Mutating a nanobody against the thioesterase THEM4

The target was the acyl-coenzyme A thioesterase THEM4 from Carboxydothermus, or possibly one domain of it.

Target sequence: MNEEEKSPNYCFACGKDNPYGLKLEFSYINDEAVAEFTARPEHQGYNGVMHGGLIATLLDEAMAQWLSFNGVRAVTAEMSIKFKKPVPIGVPLTVKGKMIYKKRKIYEMEGYVFGPEEQILAFAVAKFWQTEGEK

The site lay mostly on β-strands. It included the target's aromatic Y101, Y112, F114 and F123 and aliphatic I100, I120 and V125, along with charged residues such as K82, K84, K96, K98, E32, E110 and E118. The binder was a 117-residue nanobody (VHH), and residues are numbered sequentially along each chain, not by an antibody scheme.

Starting nanobody: QVQLQESGGGLVQPGGSLRLSCAASGFTFSDTPMRWYRQAPGEEREFVAFILESVGIINYADSVKGRFTISRDNGKNTLYLQMNSLKPEDTAVYFCVATLARAPDSWGQGTQVTVSS

Co-folded model of the target and the binder:
Amino acid sequence: MNEEEKSPNYCFACGKDNPYGLKLEFSYINDEAVAEFTARPEHQGYNGVMHGGLIATLLDEAMAQWLSFNGVRAVTAEMSIKFKKPVPIGVPLTVKGKMIYKKRKIYEMEGYVFGPEEQILAFAVAKFWQTEGEK
Amino acid sequence: QVQLQESGGGLVQPGGSLRLSCAASGFTFSDTPMRWYRQAPGEEREFVAFILESVGIINYADSVKGRFTISRDNGKNTLYLQMNSLKPEDTAVYFCVATLARAPDSWGQGTQVTVSS
């Protein structure tokens, strides 16, 4: 399913109209996509800890948002995630997406989930393929 | 206050080696993603190498793989770039960069590396 064609308003990650969504709101600051997020109890995997799949969603969306702010339509081709520390429910997080570099239509991206003491809780490196109709 | 100070640049012949250092202060060094960028005259800044040792991730640009090695000494709060088999194309100002959670990346002043015969 191409989420781009279904309207960003219903996107699970950033859609404002999705009642079950994360409702992430990213800003573009100094060549970074940045959002604040605090996981709710319905986002947990094990009690008190955010589900790893949802942590992956934070990372993927942060990297995709960087591309969107830069006018690039792309799809995630692959992602490697390191879960360094548990992500507690109810703890404010900073989520960042950044570009490492670009070669032709492939963007190598990195994403971070930072805890309140600026510690890294999770990290990703991913390749995004720029889709047709984009420069 | 975050401070990054590069050193170890200089003039070297093709095929030679240099070791760059970056002294860091004002943040928790061991938990901070660190990287090297370079910029040749009239060109955009170019990614060189990345290290986040606390999770075991090290990445290099394709152009330097096998020749450059990034490392860090957390006891000295120092980031290193060992550059071997240097080529004229490696001529650039090299910057040490730290990724911060709630601030823009912090950049050092840079150190000049010149590779020529």
């Amino acid at each position: 399913m191409n989420e781009e064609e279904k309207s960003p308003n219903y996107c699970f990650a950033c859609g404002k109209d999705n009642p079950y969504g994360l409702k992430l709101e990213f800003s573009y600051i100094n060549d970074e996509a940045v959002a604040e997020f605090t996981a709710r109890p319905e986002h947990q995997g094990y009690n008190g800890v955010m589900h790893g799949g949802l942590i992956a969603t934070l990372l993927d969306e942060a990297m995709a948002q960087w591309l969107s702010f830069n006018g690039v339509r792309a799809v995630t081709a692959e992602m490697s995630i390191k879960f360094k520390k548990p992500v507690p429910i109810g703890v404010p997080l900073t989520v960042k997406g950044k570009m490492i570099y670009k070669k032709r239509k492939i963007y190598e991206m990195e994403g971070y989930v930072f805890g309140p003491e600026e510690q890294i809780l999770a990290f990703a490196v991913a390749k995004f393929w720029q889709t047709e109709g984009e420069k | 206050q975050v401070q990054l100070q590069e050193s170890g640049g200089g003039l070297v012949q093709p095929g030679g080696s240099l070791r760059l250092s970056c002294a860091a202060s004002g943040f928790t060094f061991s938990d901070t993603p660190m990287r090297w960028y370079r910029q040749a005259p009239g060109e955009e800044r170019e990614f060189v190498a990345f290290i986040l040792e606390s999770v075991g991730i090290i990445n290099y640009a394709d152009s330097v793989k096998g020749r450059f090695t990034i490392s860090r000494d957390n006891g000295k709060n120092t980031l290193y770039l060992q550059m071997n088999s240097l080529k004229p194309e490696d001529t650039a100002v090299y910057f040490c960069v730290a990724t911060l959670a709630r601030a823009p990346d912090s950049w050092g002043q840079g150190t000049q590396v010149t590779v020529s015969s």

All structures and binding effects described here were computed, and none was measured. Each trial mutated the incumbent, the best design up to that point, and was compared with it.

Trial 1. R102K+P104I changed CDR3, where R102 formed a salt bridge with target E36 and a hydrogen bond to target T94, and P104 rested against target N30. Relative to the incumbent, the pair was predicted to disfavor complex formation and was dropped. The variant could not be placed reliably on the target. Losing either arginine's branched polar group or proline's rigidity may have been responsible.

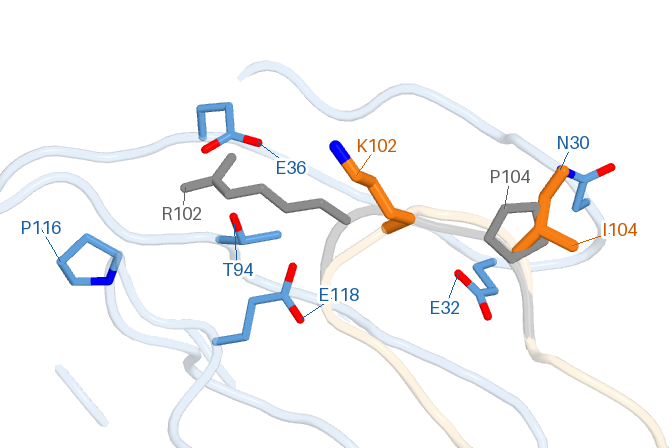
R102K+P104I laid onto the earlier pose, with old side chains in gray, new ones in orange and target N30, E32, E36, T94, P116 and E118 in blue. Here and below, any dashes link polar atoms that lie close in one sampled model; the text counts only contacts that most of the models share.

Trial 2. S54A+N59H altered CDR2, where S54 had no stable target contact and N59 only grazed target V125. The computed outcome was no real change in binding, and the incumbent stayed. The new contacts were uncertain, but the result was consistent with both original residues contributing little.

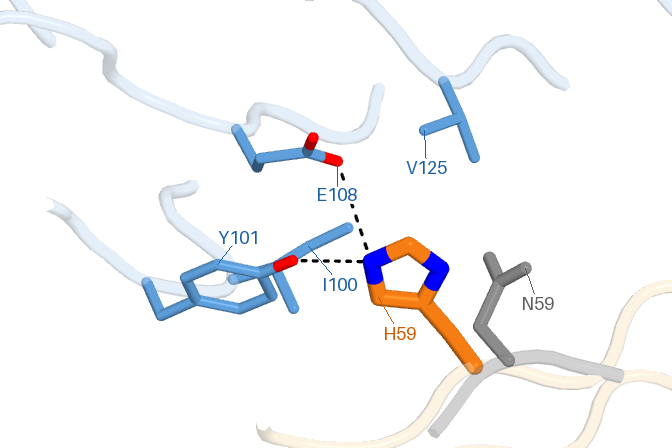
N59H with target I100, Y101, E108 and V125.

Trial 3. I57Y+A103S replaced a CDR2 isoleucine lying against target K82 and F123, and a CDR3 alanine whose backbone hydrogen-bonded to target K96. With both applied, predicted binding was enhanced, and the variant became the incumbent. Y57 lay against target F123 and V125, while S103 only brushed target E32 and K96. The aromatic ring plausibly covered the hydrophobic patch better, although neither mutation was tested alone.

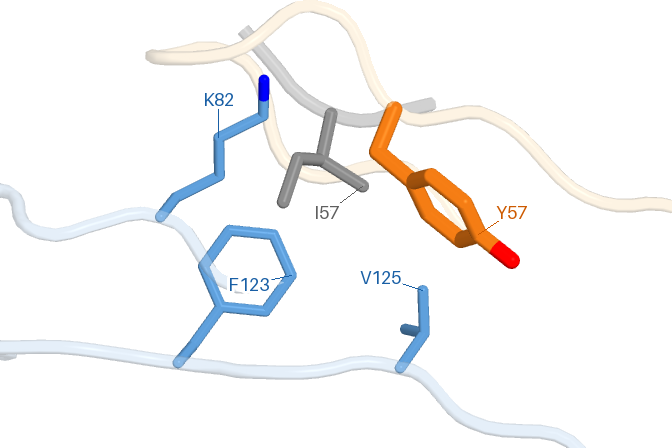
I57Y with target K82, F123 and V125.

Trial 4. R35P+D105W removed two charges. R35 in CDR1 formed a salt bridge with target E110, and D105 in CDR3 one with target K98; each also sat near a like charge, target K98 and E32 respectively. The mutations seemed, in the model, to disfavor complex formation strongly and were discarded. No dependable pose emerged. The loss of both ion pairs was a likely cause, and proline may also have distorted the backbone.

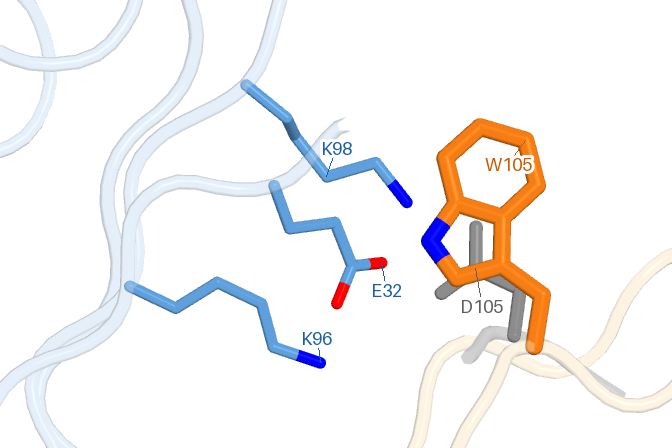
D105W laid onto the earlier pose, with target E32, K96 and K98.

Trial 5. R35Y+D105Y replaced the same partners of target E110 and K98 with tyrosines. The outcome was a large predicted loss of binding, so the incumbent was kept. The pose was again uncertain. With no proline involved, the result suggested that at least one of the charges mattered, though aromatic bulk could have hurt in both trials.

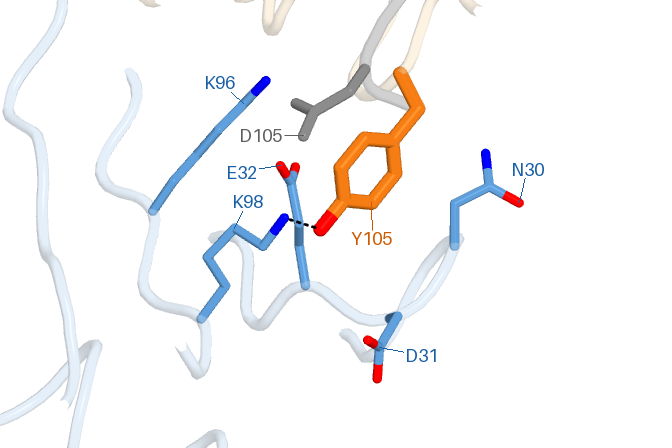
D105Y with the target's N30, D31, E32, K96 and K98.

Trial 6. D31T+L100R changed a CDR1 aspartate then in faint contact with target K85 and I120, and a CDR3 leucine whose backbone hydrogen-bonded to target K96. With the pair applied, modelled binding was reduced, and neither was retained. T31 skimmed target I120, while R100 kept the backbone bond and added a salt bridge to target E118. Binder F50 also gained contact with target F123, and binder A101 a backbone hydrogen bond to target E118. These added contacts did not explain the loss.

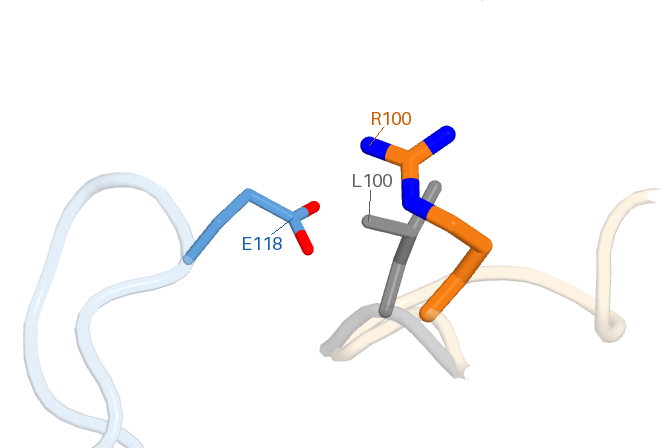
L100R with target E118.

Trial 7. L52I+S54G modified CDR2, where L52 touched target F123 and S54 by now hydrogen-bonded to target K84. Relative to the incumbent, the pair was predicted to favor complex formation and was carried forward. I52 reached both Y112 and F123 of the target, G54 made no lasting contact, and binder D31 regained a salt bridge to target K84 seen in the starting design. A better fit against the aromatic rings, or a more flexible loop that left the lysine to D31, could have accounted for the gain.

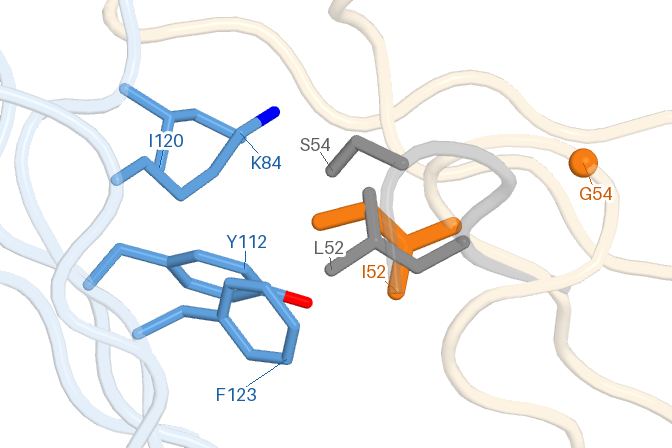
L52I+S54G with target K84, Y112, I120 and F123.

Trial 8. Y57G+S103A removed the ring covering target F123 and V125 and reverted a serine that lightly touched target E32 and K96. The computed outcome was a large loss of binding, and the incumbent stood. G57 had no persistent contact, A103 made the same light contacts as serine, and the bridge from binder D31 to target K84 disappeared. The missing ring was the likelier cause, though it was not isolated.

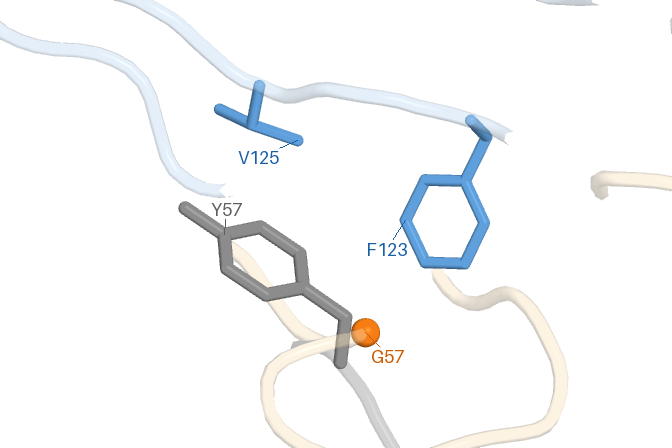
Y57G with target F123 and V125.

Trial 9. D31I alone replaced the CDR1 aspartate paired with target K84. With it applied, predicted binding was sharply reduced, and the mutation was rejected. No trustworthy pose was obtained, but isoleucine cannot form an ion pair, so the acid probably mattered. That would also fit the loss in trial 6, although the bridge was absent from that incumbent.

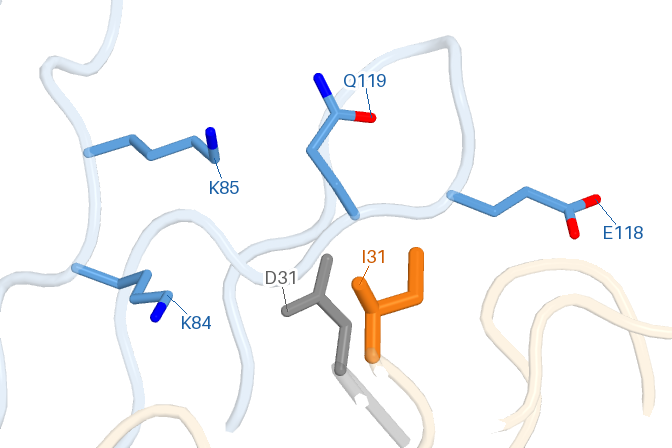
D31I with target K84, K85, E118 and Q119.

Trial 10. L100T put a smaller, polar residue at the CDR3 position whose backbone bonded to target K96. In the model it appeared to favor complex formation, and the variant became the incumbent. T100 kept that bond, and binder R102 replaced A101 as another backbone partner of the lysine. Binder T99 gained packing against target Y112, and binder S103 a hydrogen bond to the backbone of target I29. The benefit looked indirect, with β-branched threonine perhaps settling the loop along the target strands.

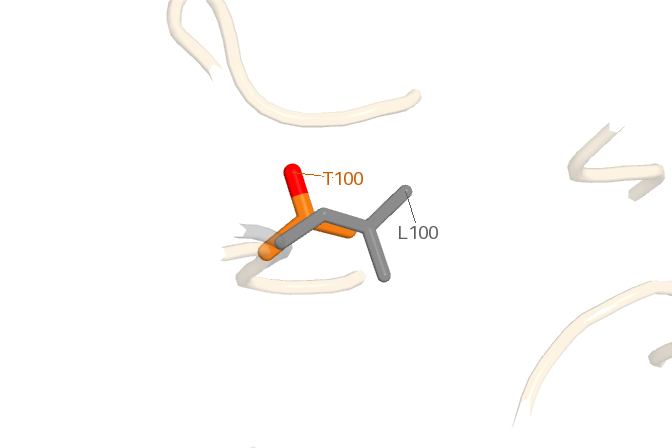
L100T, with no target residue near enough to be drawn.

Trial 11. P33G+V55L changed a CDR1 proline resting on target Y112 and I120 and a CDR2 valine with no consistent contact. The outcome was a predicted gain in binding, and both were kept. The G33 backbone hydrogen-bonded to target Y112, and L55 spread across target S80, I81, K82, F123, A124 and V125. Binder D31 gained packing against target K84 and F123, while binder E53 lost a salt bridge to target K84, and binder N59 and D62 lost packing against target I100 and Y101 respectively. Leucine's longer reach may have outweighed these losses, but glycine's share could not be separated.

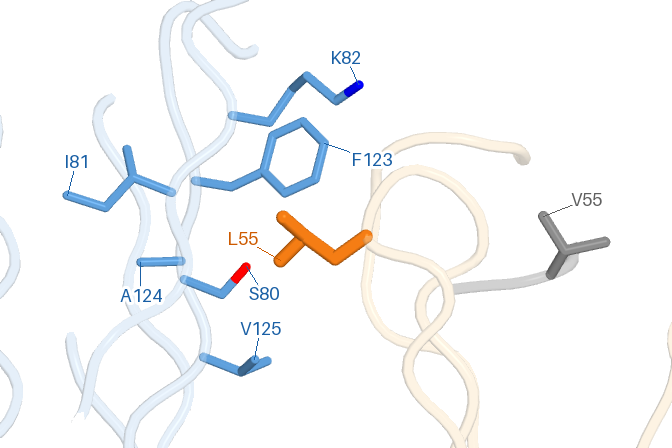
V55L, with the old binder laid onto the new pose, beside target S80, I81, K82, F123, A124 and V125.

Trial 12. F29S shrank a CDR1 residue that had no regular contact with the target. With it applied, computed binding was roughly maintained, and the incumbent was unchanged. S29 only grazed target I120, suggesting a peripheral position.

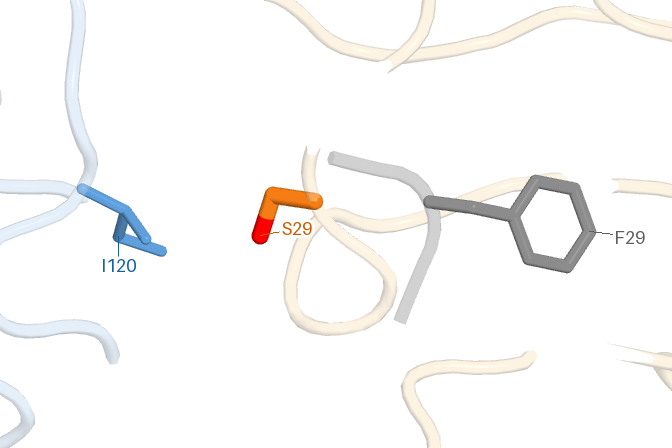
F29S with target I120.

Trial 13. T99L enlarged the CDR3 threonine that sat against target Y112. Relative to the incumbent, it was predicted to disfavor complex formation strongly and was dropped. L99 touched target K98 as well as Y112, and the backbone bond to target K96 moved from binder R102 back to A101. This reversed a shift seen in trial 10, hinting that the extra bulk displaced the loop.

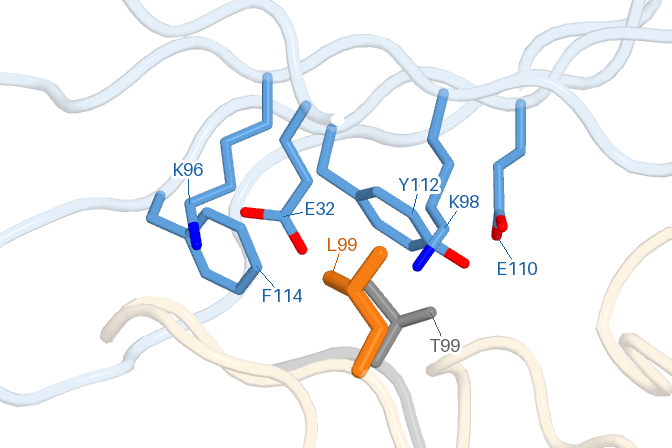
T99L with target E32, K96, K98, E110, Y112 and F114.

Trial 14. F50Q+S103N replaced a CDR2 ring lying against target I100 and E110, and a CDR3 serine now hydrogen-bonded to target N30 and E32. The modelled outcome was a large loss of binding, and the pair was discarded. The variant's placement was unresolved. Lost hydrophobic packing, a poor fit for the larger asparagine, or both could have been the cause.

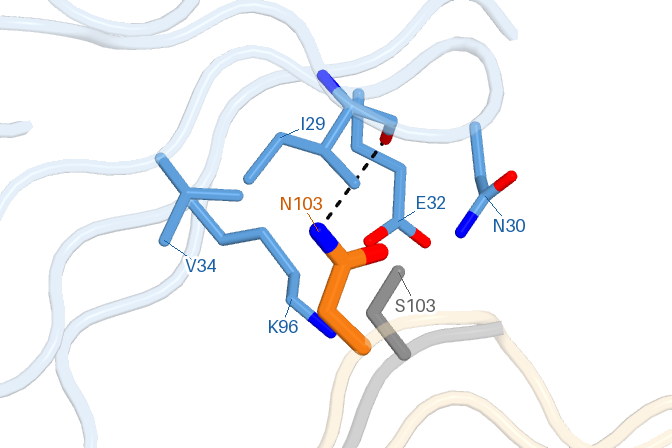
S103N with target I29, N30, E32, V34 and K96.

Trial 15. T99K substituted a long, positive side chain for the threonine on target Y112. With it applied, predicted binding was reduced, and the incumbent remained. K99 still touched target Y112 and formed a salt bridge with target E32, but lay close to the like charge of target K98. As with leucine, size was a plausible problem, perhaps partly offset here by the ion pair.

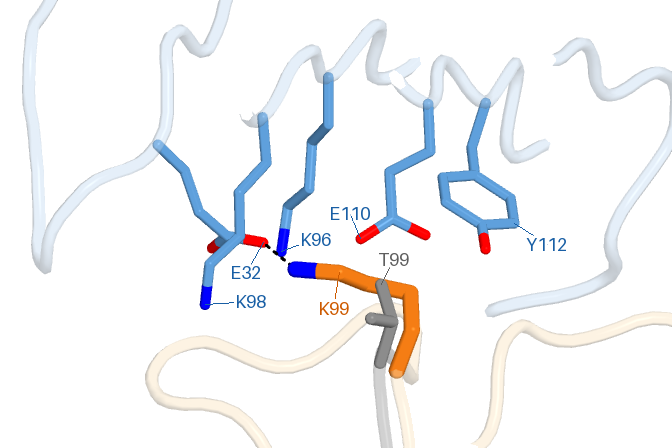
T99K with target E32, K96, K98, E110 and Y112.

The best design was the incumbent from trial 11, carrying P33G+L52I+S54G+V55L+I57Y+L100T+A103S. It was predicted to bind far better than the start, with a confidently modelled interface.

Final nanobody: QVQLQESGGGLVQPGGSLRLSCAASGFTFSDTGMRWYRQAPGEEREFVAFIIEGLGYINYADSVKGRFTISRDNGKNTLYLQMNSLKPEDTAVYFCVATTARSPDSWGQGTQVTVSS

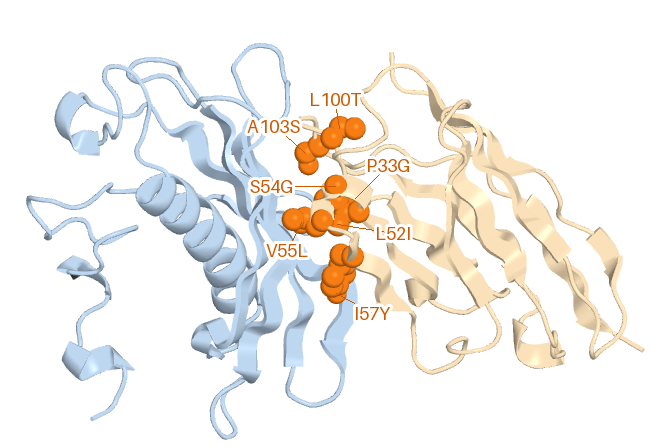
The final complex, with the target in pale blue, the binder in pale orange and side chains that differ from the start as orange spheres.

Overall, the predictions favored a hydrophobic CDR2 over the target's I100, Y112, F123 and V125, with aromatic residues at binder positions 50 and 57 and aliphatic ones at 52 and 55. Glycines at binder positions 33 and 54 made backbone hydrogen bonds to target Y112 and K82. All of these preferences came from paired mutations. Around that core, the favored design kept complementary charges, with binder D31, R35 and D105 facing target K84, E110 and K98. In CDR3 the predictions favored compact threonines at 99 and 100, with backbone bonds to target K96, and more tentatively R102, S103 and P104. They argued against longer side chains at 99, stripping the CDR2 rings, and trading the salt-bridging residues for hydrophobic or aromatic ones.